# Side-chain swaps in a minibinder against a neutral zinc metallopeptidase

Target, a neutral zinc metallopeptidase from Alphaproteobacteria: MTAPDLERFDALARAAYQRLPAAFRALCGNVVIHVAEEPEPEILREMGISDPLELSGLFEGVPFGEAEDAAPSHVHLYRRAILAEAAEEGIGLEELVTHVLVHEIGHHFGLSDEDMHAIEEAAE

Starting minibinder, 85 residues: SEEQAEEDAGLNLAEAKAHFDDVIDNRIPEVERQLAEARAAYEEEGSEELRERIEELERELRELLKRVMRLNQLVGERRPEAEAQ

In silico complex, binder last:
């Protein structure tokens, strides 16, 4: 299949997020999906990353559980890195985007058993 | 559960992917469907049995959410299967 351009990648990422189970999406509150070709150079510098293809996603969020009046959380997906990983691993693009979304959300909320109890409490 | 987490830790990449897909595509949506039905029934005729059923389904859903995140982490840790091929 032909690799999607940025606009089609954006639509794919938004659709992948919406296909996640409602219960999973509720863990995060409101999330806004952003796509870009690569991270901003300042982001790469701050994270100590020299190769932009090493960063597939980034989560910028509000404090867990108490976000009712706070700004929404933001998930960034980086097209070049994700396409490169999908090609290298021989994995479907939608499948990989789903994995990256779940990974960034889980990483941000620190999914230990203790953190999962806090997440479950907020989602109720 | 701790027992489920120990069993999952022994999965290879293909097994972890298969279980991830099953939980996210089948198990969670089915529990969500059952929960919606129980909640609708509870609104019509609130009963202790329906309340208990709702609580059981909510607990099951939380366990499945924990499991899908664990499976996703395992898939990410094992993803470069090309190293073993």
């Amino acid at each position: 299949m032909t690799a999607p351009d940025l606009e089609r990648f954006d639509a794919l990422a938004r659709a992948a997020y919406q296909r996640l189970p409602a219960a999973f999406r509720a863990l995060c509150g409101n999330v806004v999906i952003h796509v870009a070709e690569e991270p901003e150079p300042e982001i790469l510098r701050e994270m100590g990353i020299s190769d932009p293809l090493e960063l597939s996603g980034l989560f910028e969020g509000v404090p867990f559980g108490e976000a009712e009046d706070a700004a929404p959380s933001h998930v960034h997906l980086y097209r070049r890195a994700i396409l490169a990983e999908a090609a290298e691993e021989g994995i479907g693009l939608e499948e990989l985007v789903t994995h990256v979304l779940v990974h960034e959300i889980g990483h941000h909320f620190g999914l230990s058993d203790e953190d999962m109890h806090a997440i479950e409490e907020a989602a109720e | 559960s701790e027992e489920q987490a120990e069993e999952d830790a022994g999965l290879n990449l293909a097994e972890a992917k298969a279980h991830f897909d099953d939980v996210i595509d089948n198990r969670i949506p089915e529990v969500e469907r059952q929960l919606a039905e129980a909640r609708a029934a509870y609104e019509e005729e609130g009963s202790e049995e329906l309340r208990e059923r709702i609580e059981e389904l909510e607990r099951e859903l939380r366990e499945l959410l924990k499991r899908v995140m664990r499976l996703n982490q395992l898939v990410g840790e094992r993803r470069p299967e090309a190293e073993a091929q």

The site includes a largely hydrophobic target patch (P21, A22, A23, F24, L27), a helix carrying H99 and V102, and the loop around L111, with acidic residues such as E85, E89 and D113 at the margins. The binder faces it with helices 2 and 3.

All structures and binding outcomes here are computed, not measured. Each trial modifies the incumbent, the best design so far.

## Trial 1: L65Q

Binder L65, on helix 3, rests against target A23 and F24. L65Q is flagged as probably far looser than the incumbent. The variant has no reliable pose, suggesting that a polar amide suits this greasy patch poorly.

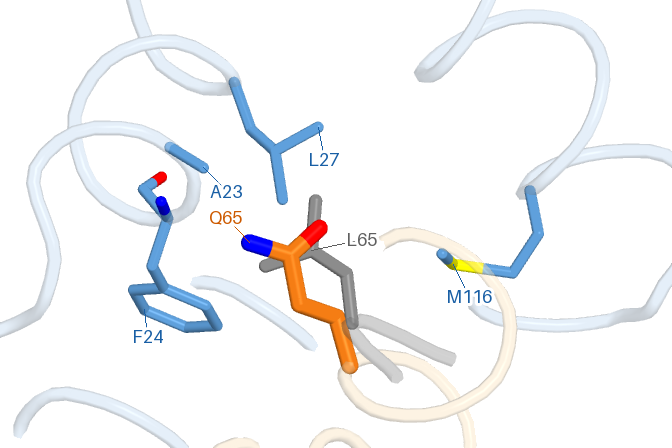
L65Q laid onto the earlier pose, with the old side chain gray, the new one orange and target A23, F24, L27 and M116 blue. Throughout, dashed lines are the polar contacts of just the one model drawn; only those that persist from model to model count as bonds in the text.

## Trial 2: I24M+E83A

Binder I24, on helix 2, touches target P21, while E83, on helix 3, has no lasting contact. Applied to this binder, I24M+E83A is predicted to benefit binding, and both swaps are kept. M24 still meets P21 and A83 stays free, so the contacts do not explain the gain.

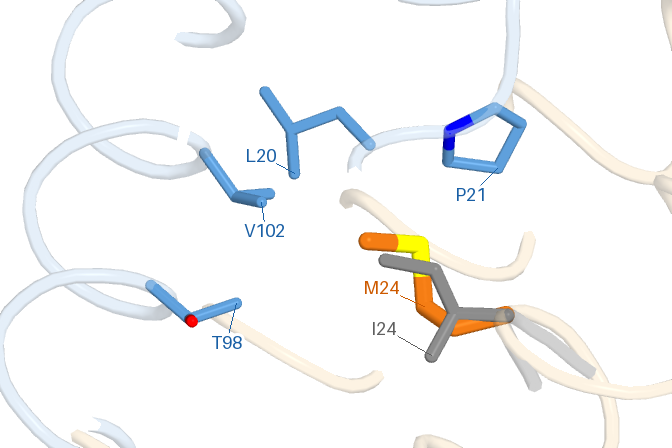
I24M beside target L20, P21, T98 and V102.

## Trial 3: L65F+K66Q

Binder L65 lies on target A23 and F24, and its neighbor K66 on target M116. The L65F+K66Q variant is modelled as a stronger binder and becomes the incumbent.

F65 keeps the leucine's partners and adds target L27 and L111, while Q66 stays on M116. The pose shifts: binder V68 and M69 leave target F24, M69 gains target V102 and S112, and binder R70 forms a salt bridge with target D113. The larger ring plausibly fills the hydrophobic patch better, though neither swap is tested alone.

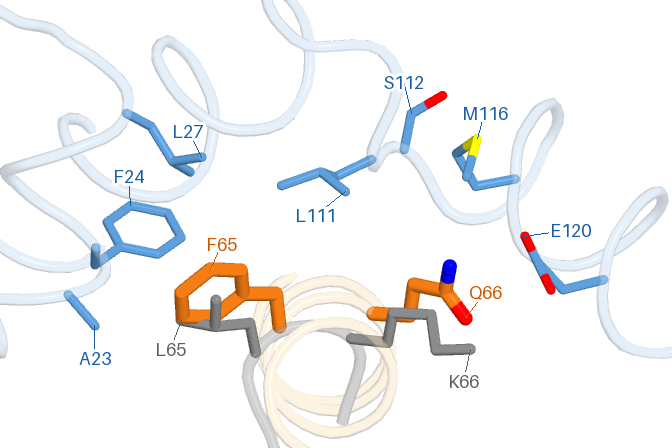
L65F+K66Q with target A23, F24, L27, L111 and M116.

## Trial 4: M69P+P80K

On helix 3, binder M69 contacts target V102, G106, L111 and S112, while P80 has no steady partner. Should M69P+P80K be made, recognition is expected to deteriorate sharply. No dependable pose emerges. Proline lacks the backbone hydrogen-bond donor a helix needs and has little of methionine's reach, making M69P the likelier cause.

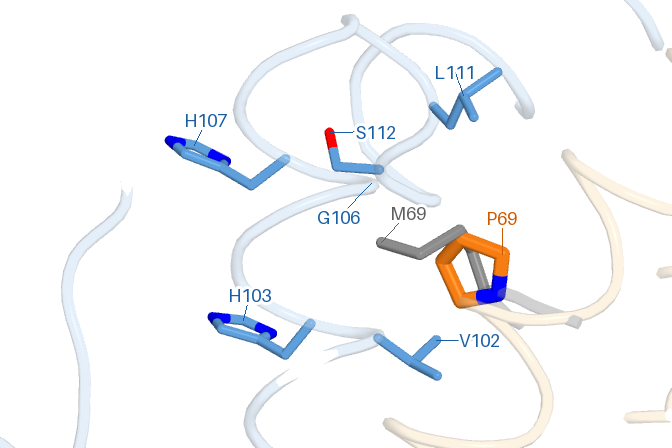
M69P laid onto the earlier pose, near target V102, G106, L111 and S112.

## Trial 5: L61V+R78W

On helix 3, binder L61 sits against target A23, and R78 grazes target E89. The predicted affinity of L61V+R78W comes out far behind the incumbent's. The binder docks differently, with V61 on target F64 and F109, and W78 on target L20, P21 and V102. A shortened contact and a new aromatic surface may together favor this poorer arrangement.

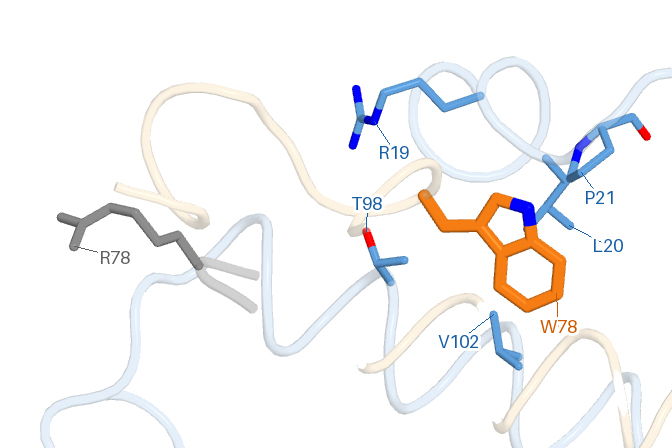
R78W near target L20, P21 and V102, with the old binder laid onto the new pose.

## Trial 6: N72M+R78K

Binder N72, on helix 3, hydrogen-bonds to the backbone and side chain of target H99 and touches V102. Binder R78 only brushes target E89. N72M+R78K is flagged as probably much looser than the incumbent. The variant cannot be placed with confidence, perhaps because methionine cannot replace asparagine's hydrogen bonds.

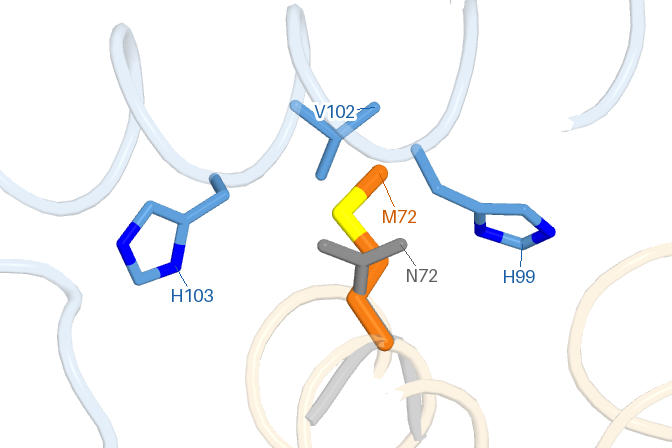
N72M laid onto the earlier pose, beside target H99, V102 and H103.

## Trial 7: V68F

Binder V68, on helix 3, makes marginal contact with target V102. V68F is predicted to be highly detrimental to binding. No convincing pose results. A lightly touching residue need not have room to grow, and the ring may crowd the interface.

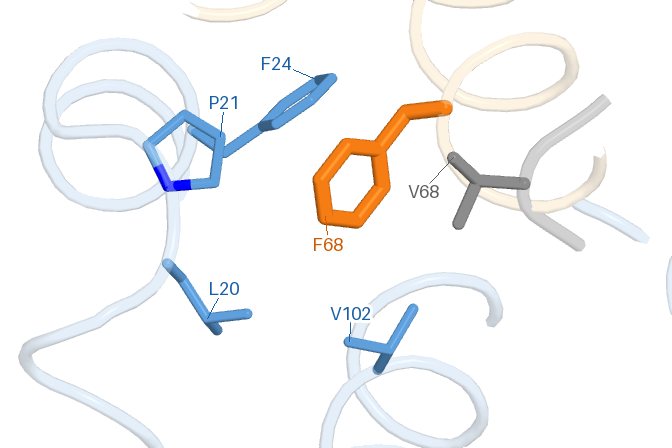
V68F with target L20, P21, F24 and V102.

## Trial 8: E32P

Binder E32, on helix 2, lies against target A22 and A23 and hydrogen-bonds to their backbone. As a variant of the incumbent, E32P is computed to be a weaker binder. It adopts another pose, with P32 against target L27, F64 and F109. Losing the hydrogen bonds probably removes an anchor, and proline may also strain the helix.

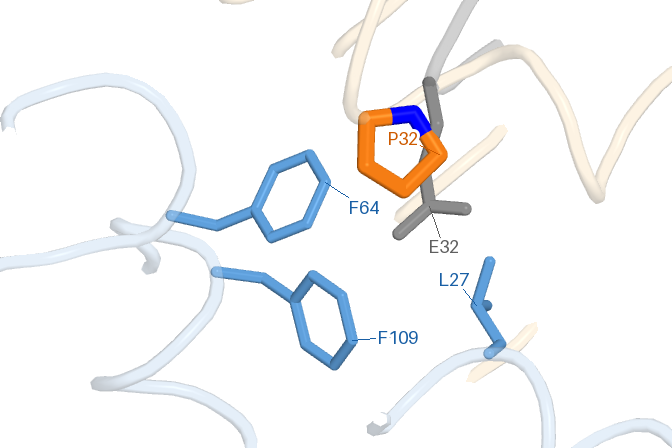
E32P near target L27, F64 and F109, with the old binder laid onto the new pose.

## Trial 9: F65L+Q66E

Binder F65 spans target A23, F24, L27 and L111, and Q66 touches target M116. With F65L+Q66E, recognition is expected to deteriorate.

L65 reaches only A23 and F24, and E66 has no stable partner. As the pose shifts, binder V68 regains target F24, binder M69 trades target V102 and S112 for F109, and binder R70 loses its salt bridge. This largely reverses the contact changes of trial 3 and supports a role for the ring, although the added negative charge may also matter.

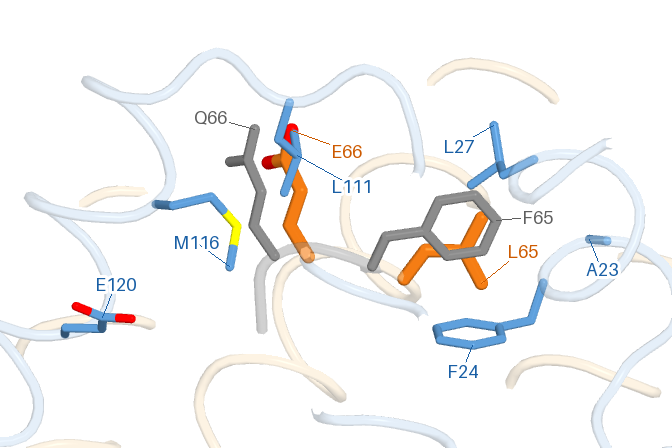
F65L+Q66E with target A23, F24, L27, L111 and M116.

## Trial 10: F65Y+Q66E

Binder F65 again starts in the patch around target F24 and L111, with Q66 on target M116. The modelled affinity of F65Y+Q66E falls far behind the incumbent's. There is no trustworthy pose. Since trial 9 shares Q66E, tyrosine appears less suitable than leucine, possibly because its hydroxyl would be buried without a partner.

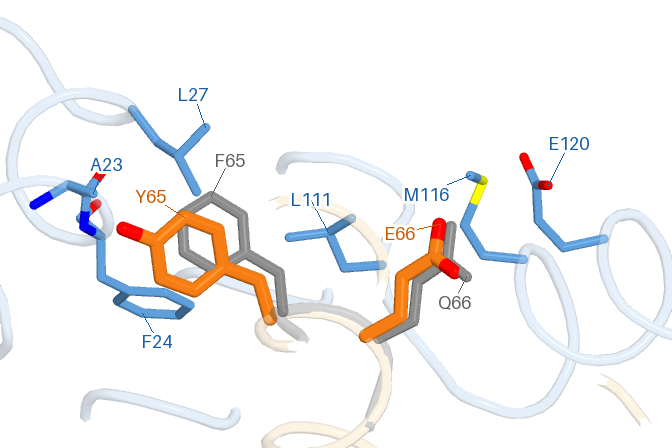
F65Y+Q66E laid onto the earlier pose, near target F24, L27, L111 and M116.

## Trial 11: E32M+R78L

Binder E32 holds the backbone of target A22 and A23, while R78 skims target E89. E32M+R78L is flagged as probably far looser than the incumbent. In a different pose, M32 meets target L27, F64 and F109, and L78 meets target P21, F24 and V102. Both replacements of E32 thus accompany redocking, consistent with its hydrogen bonds setting the orientation. As in trial 5, a hydrophobic residue 78 may also compete for the patch.

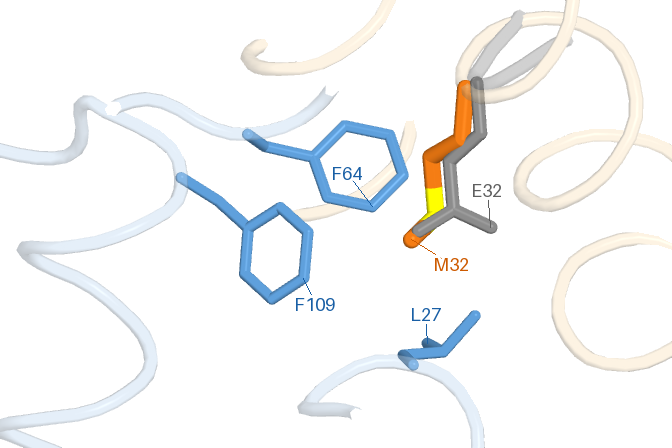
E32M near target L27, F64 and F109, with the old binder laid onto the new pose.

## Trial 12: R70L

Binder R70, on helix 3, leans on target D113 and forms a salt bridge with it. Applied alone, R70L is predicted to harm binding greatly. L70 finds no steady contact, and the pose shifts, parting binder Q66 from target M116 and binder M69 from target S112. The charge pair likely secures this edge of the interface.

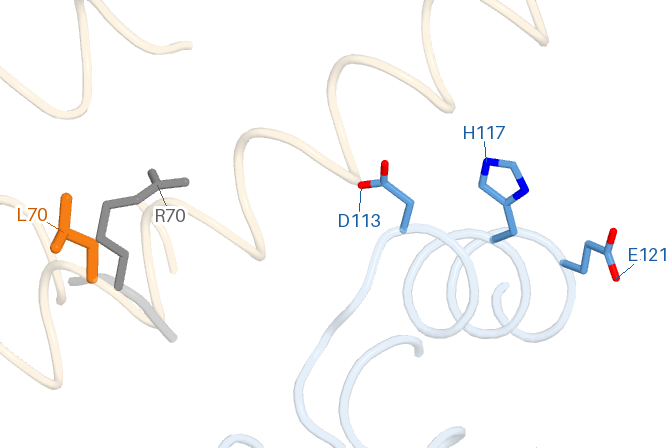
R70L with target D113, H117 and E121.

## Trial 13: F65Q+R79K

Binder F65 covers target A23, F24, L27 and L111, while R79, further along helix 3, just reaches target E85. F65Q+R79K is modelled as a much weaker binder than the incumbent. Its placement is uncertain. Glutamine at 65 fares similarly in trial 1, so it could account for the loss without R79K.

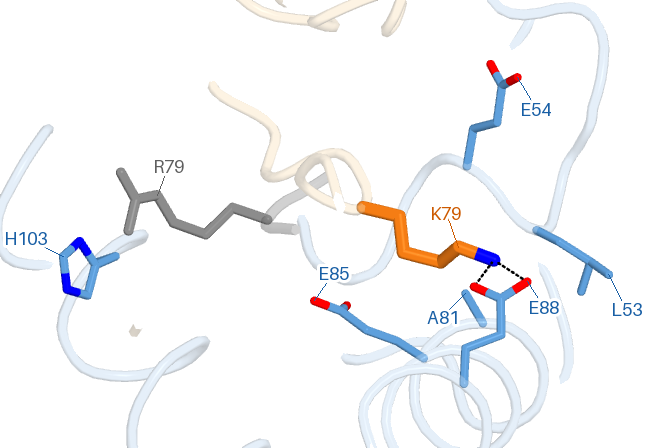
R79K with target E54, E85, E88 and H103.

## Trial 14: K17S+M69T

Binder K17, on helix 2, forms a salt bridge with target E95, and M69 nestles among target V102, G106, L111 and S112. Should K17S+M69T be made, recognition is predicted to deteriorate severely. S17 has no lasting contact, T69 touches target L111 and D115, and the shifted pose breaks binder E32's hydrogen bond to target A22. Lost charge pairing and reduced packing may both contribute.

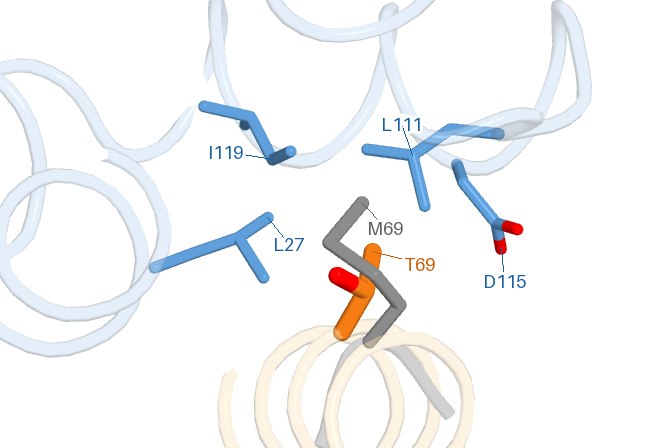
M69T near target L111 and D115, with the old binder laid onto the new pose.

## Trial 15: P80K

Binder P80, late in helix 3, makes no consistent contact with the target. The predicted affinity of P80K comes out ahead, and the variant becomes the incumbent.

K80 rests against target E89, binder M69 gains target H107, and binder Q66 leaves target M116. Removing proline may regularize the helix, and lysine suits the acidic surroundings, though it shows no salt bridge. The result also points to M69P as the problem in trial 4.

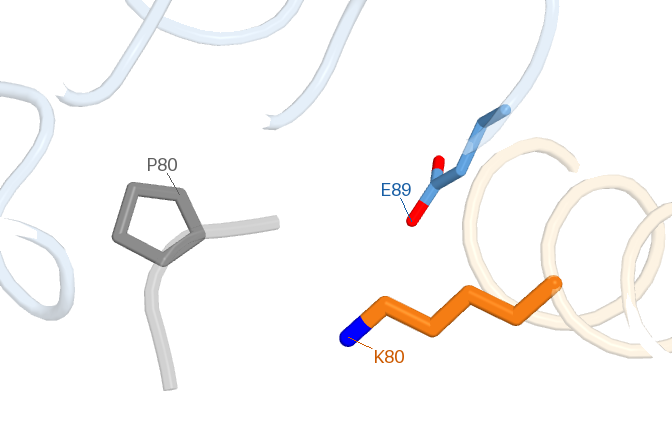
P80K beside target E89, with the old binder laid onto the new pose.

## Trial 16: M24Q+F65D

Binder M24 touches target P21, and F65 contacts target A23, F24, L27 and L111. M24Q+F65D is flagged as probably much looser than the incumbent. No reliable pose is found. Both swaps make hydrophobic contacts polar, and burying aspartate's charge is likely to be especially costly.

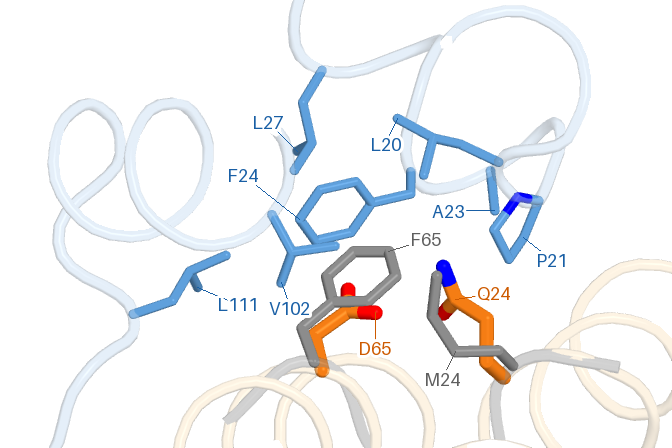
M24Q+F65D laid onto the earlier pose, near target P21, A23, F24, L27 and L111.

## The best design: I24M+L65F+K66Q+P80K+E83A

The top-ranked variant carries the swaps of trials 2, 3 and 15. It is predicted to bind far better than the start, with a confidently modelled interface.

Final sequence: SEEQAEEDAGLNLAEAKAHFDDVMDNRIPEVERQLAEARAAYEEEGSEELRERIEELERELRELFQRVMRLNQLVGERRKEAAAQ

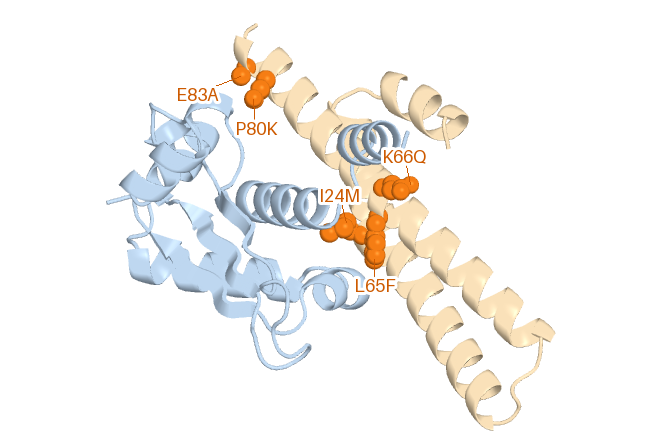
The final complex, with the target pale blue, the binder pale orange and side chains that differ from the start as orange spheres.

## What this target wants from a binder

The predictions favor a hydrophobic center on binder helix 3: phenylalanine at 65 across target A23, F24, L27 and L111, and a long, flexible methionine at 69 between target V102 and the L111 loop. Binder L61 extends this surface onto target A23, as do M24 and I28 onto target P21.

Around that center they favor specific polar partners: binder E32 for the backbone of target A23, binder N72 for target H99, and binder R70 for target D113. Basic side chains suit the other acidic margins too, with binder K17 at target E95, and binder R79 and K80 near target E85 and E89.

They disfavor polar or charged residues at binder position 65, an aromatic ring at 68, proline at 32 or 69, and loss of the salt bridge at 70. Shortening 61 or 69, removing the amide at 72 and making 78 hydrophobic also look risky, though that evidence comes only from paired swaps.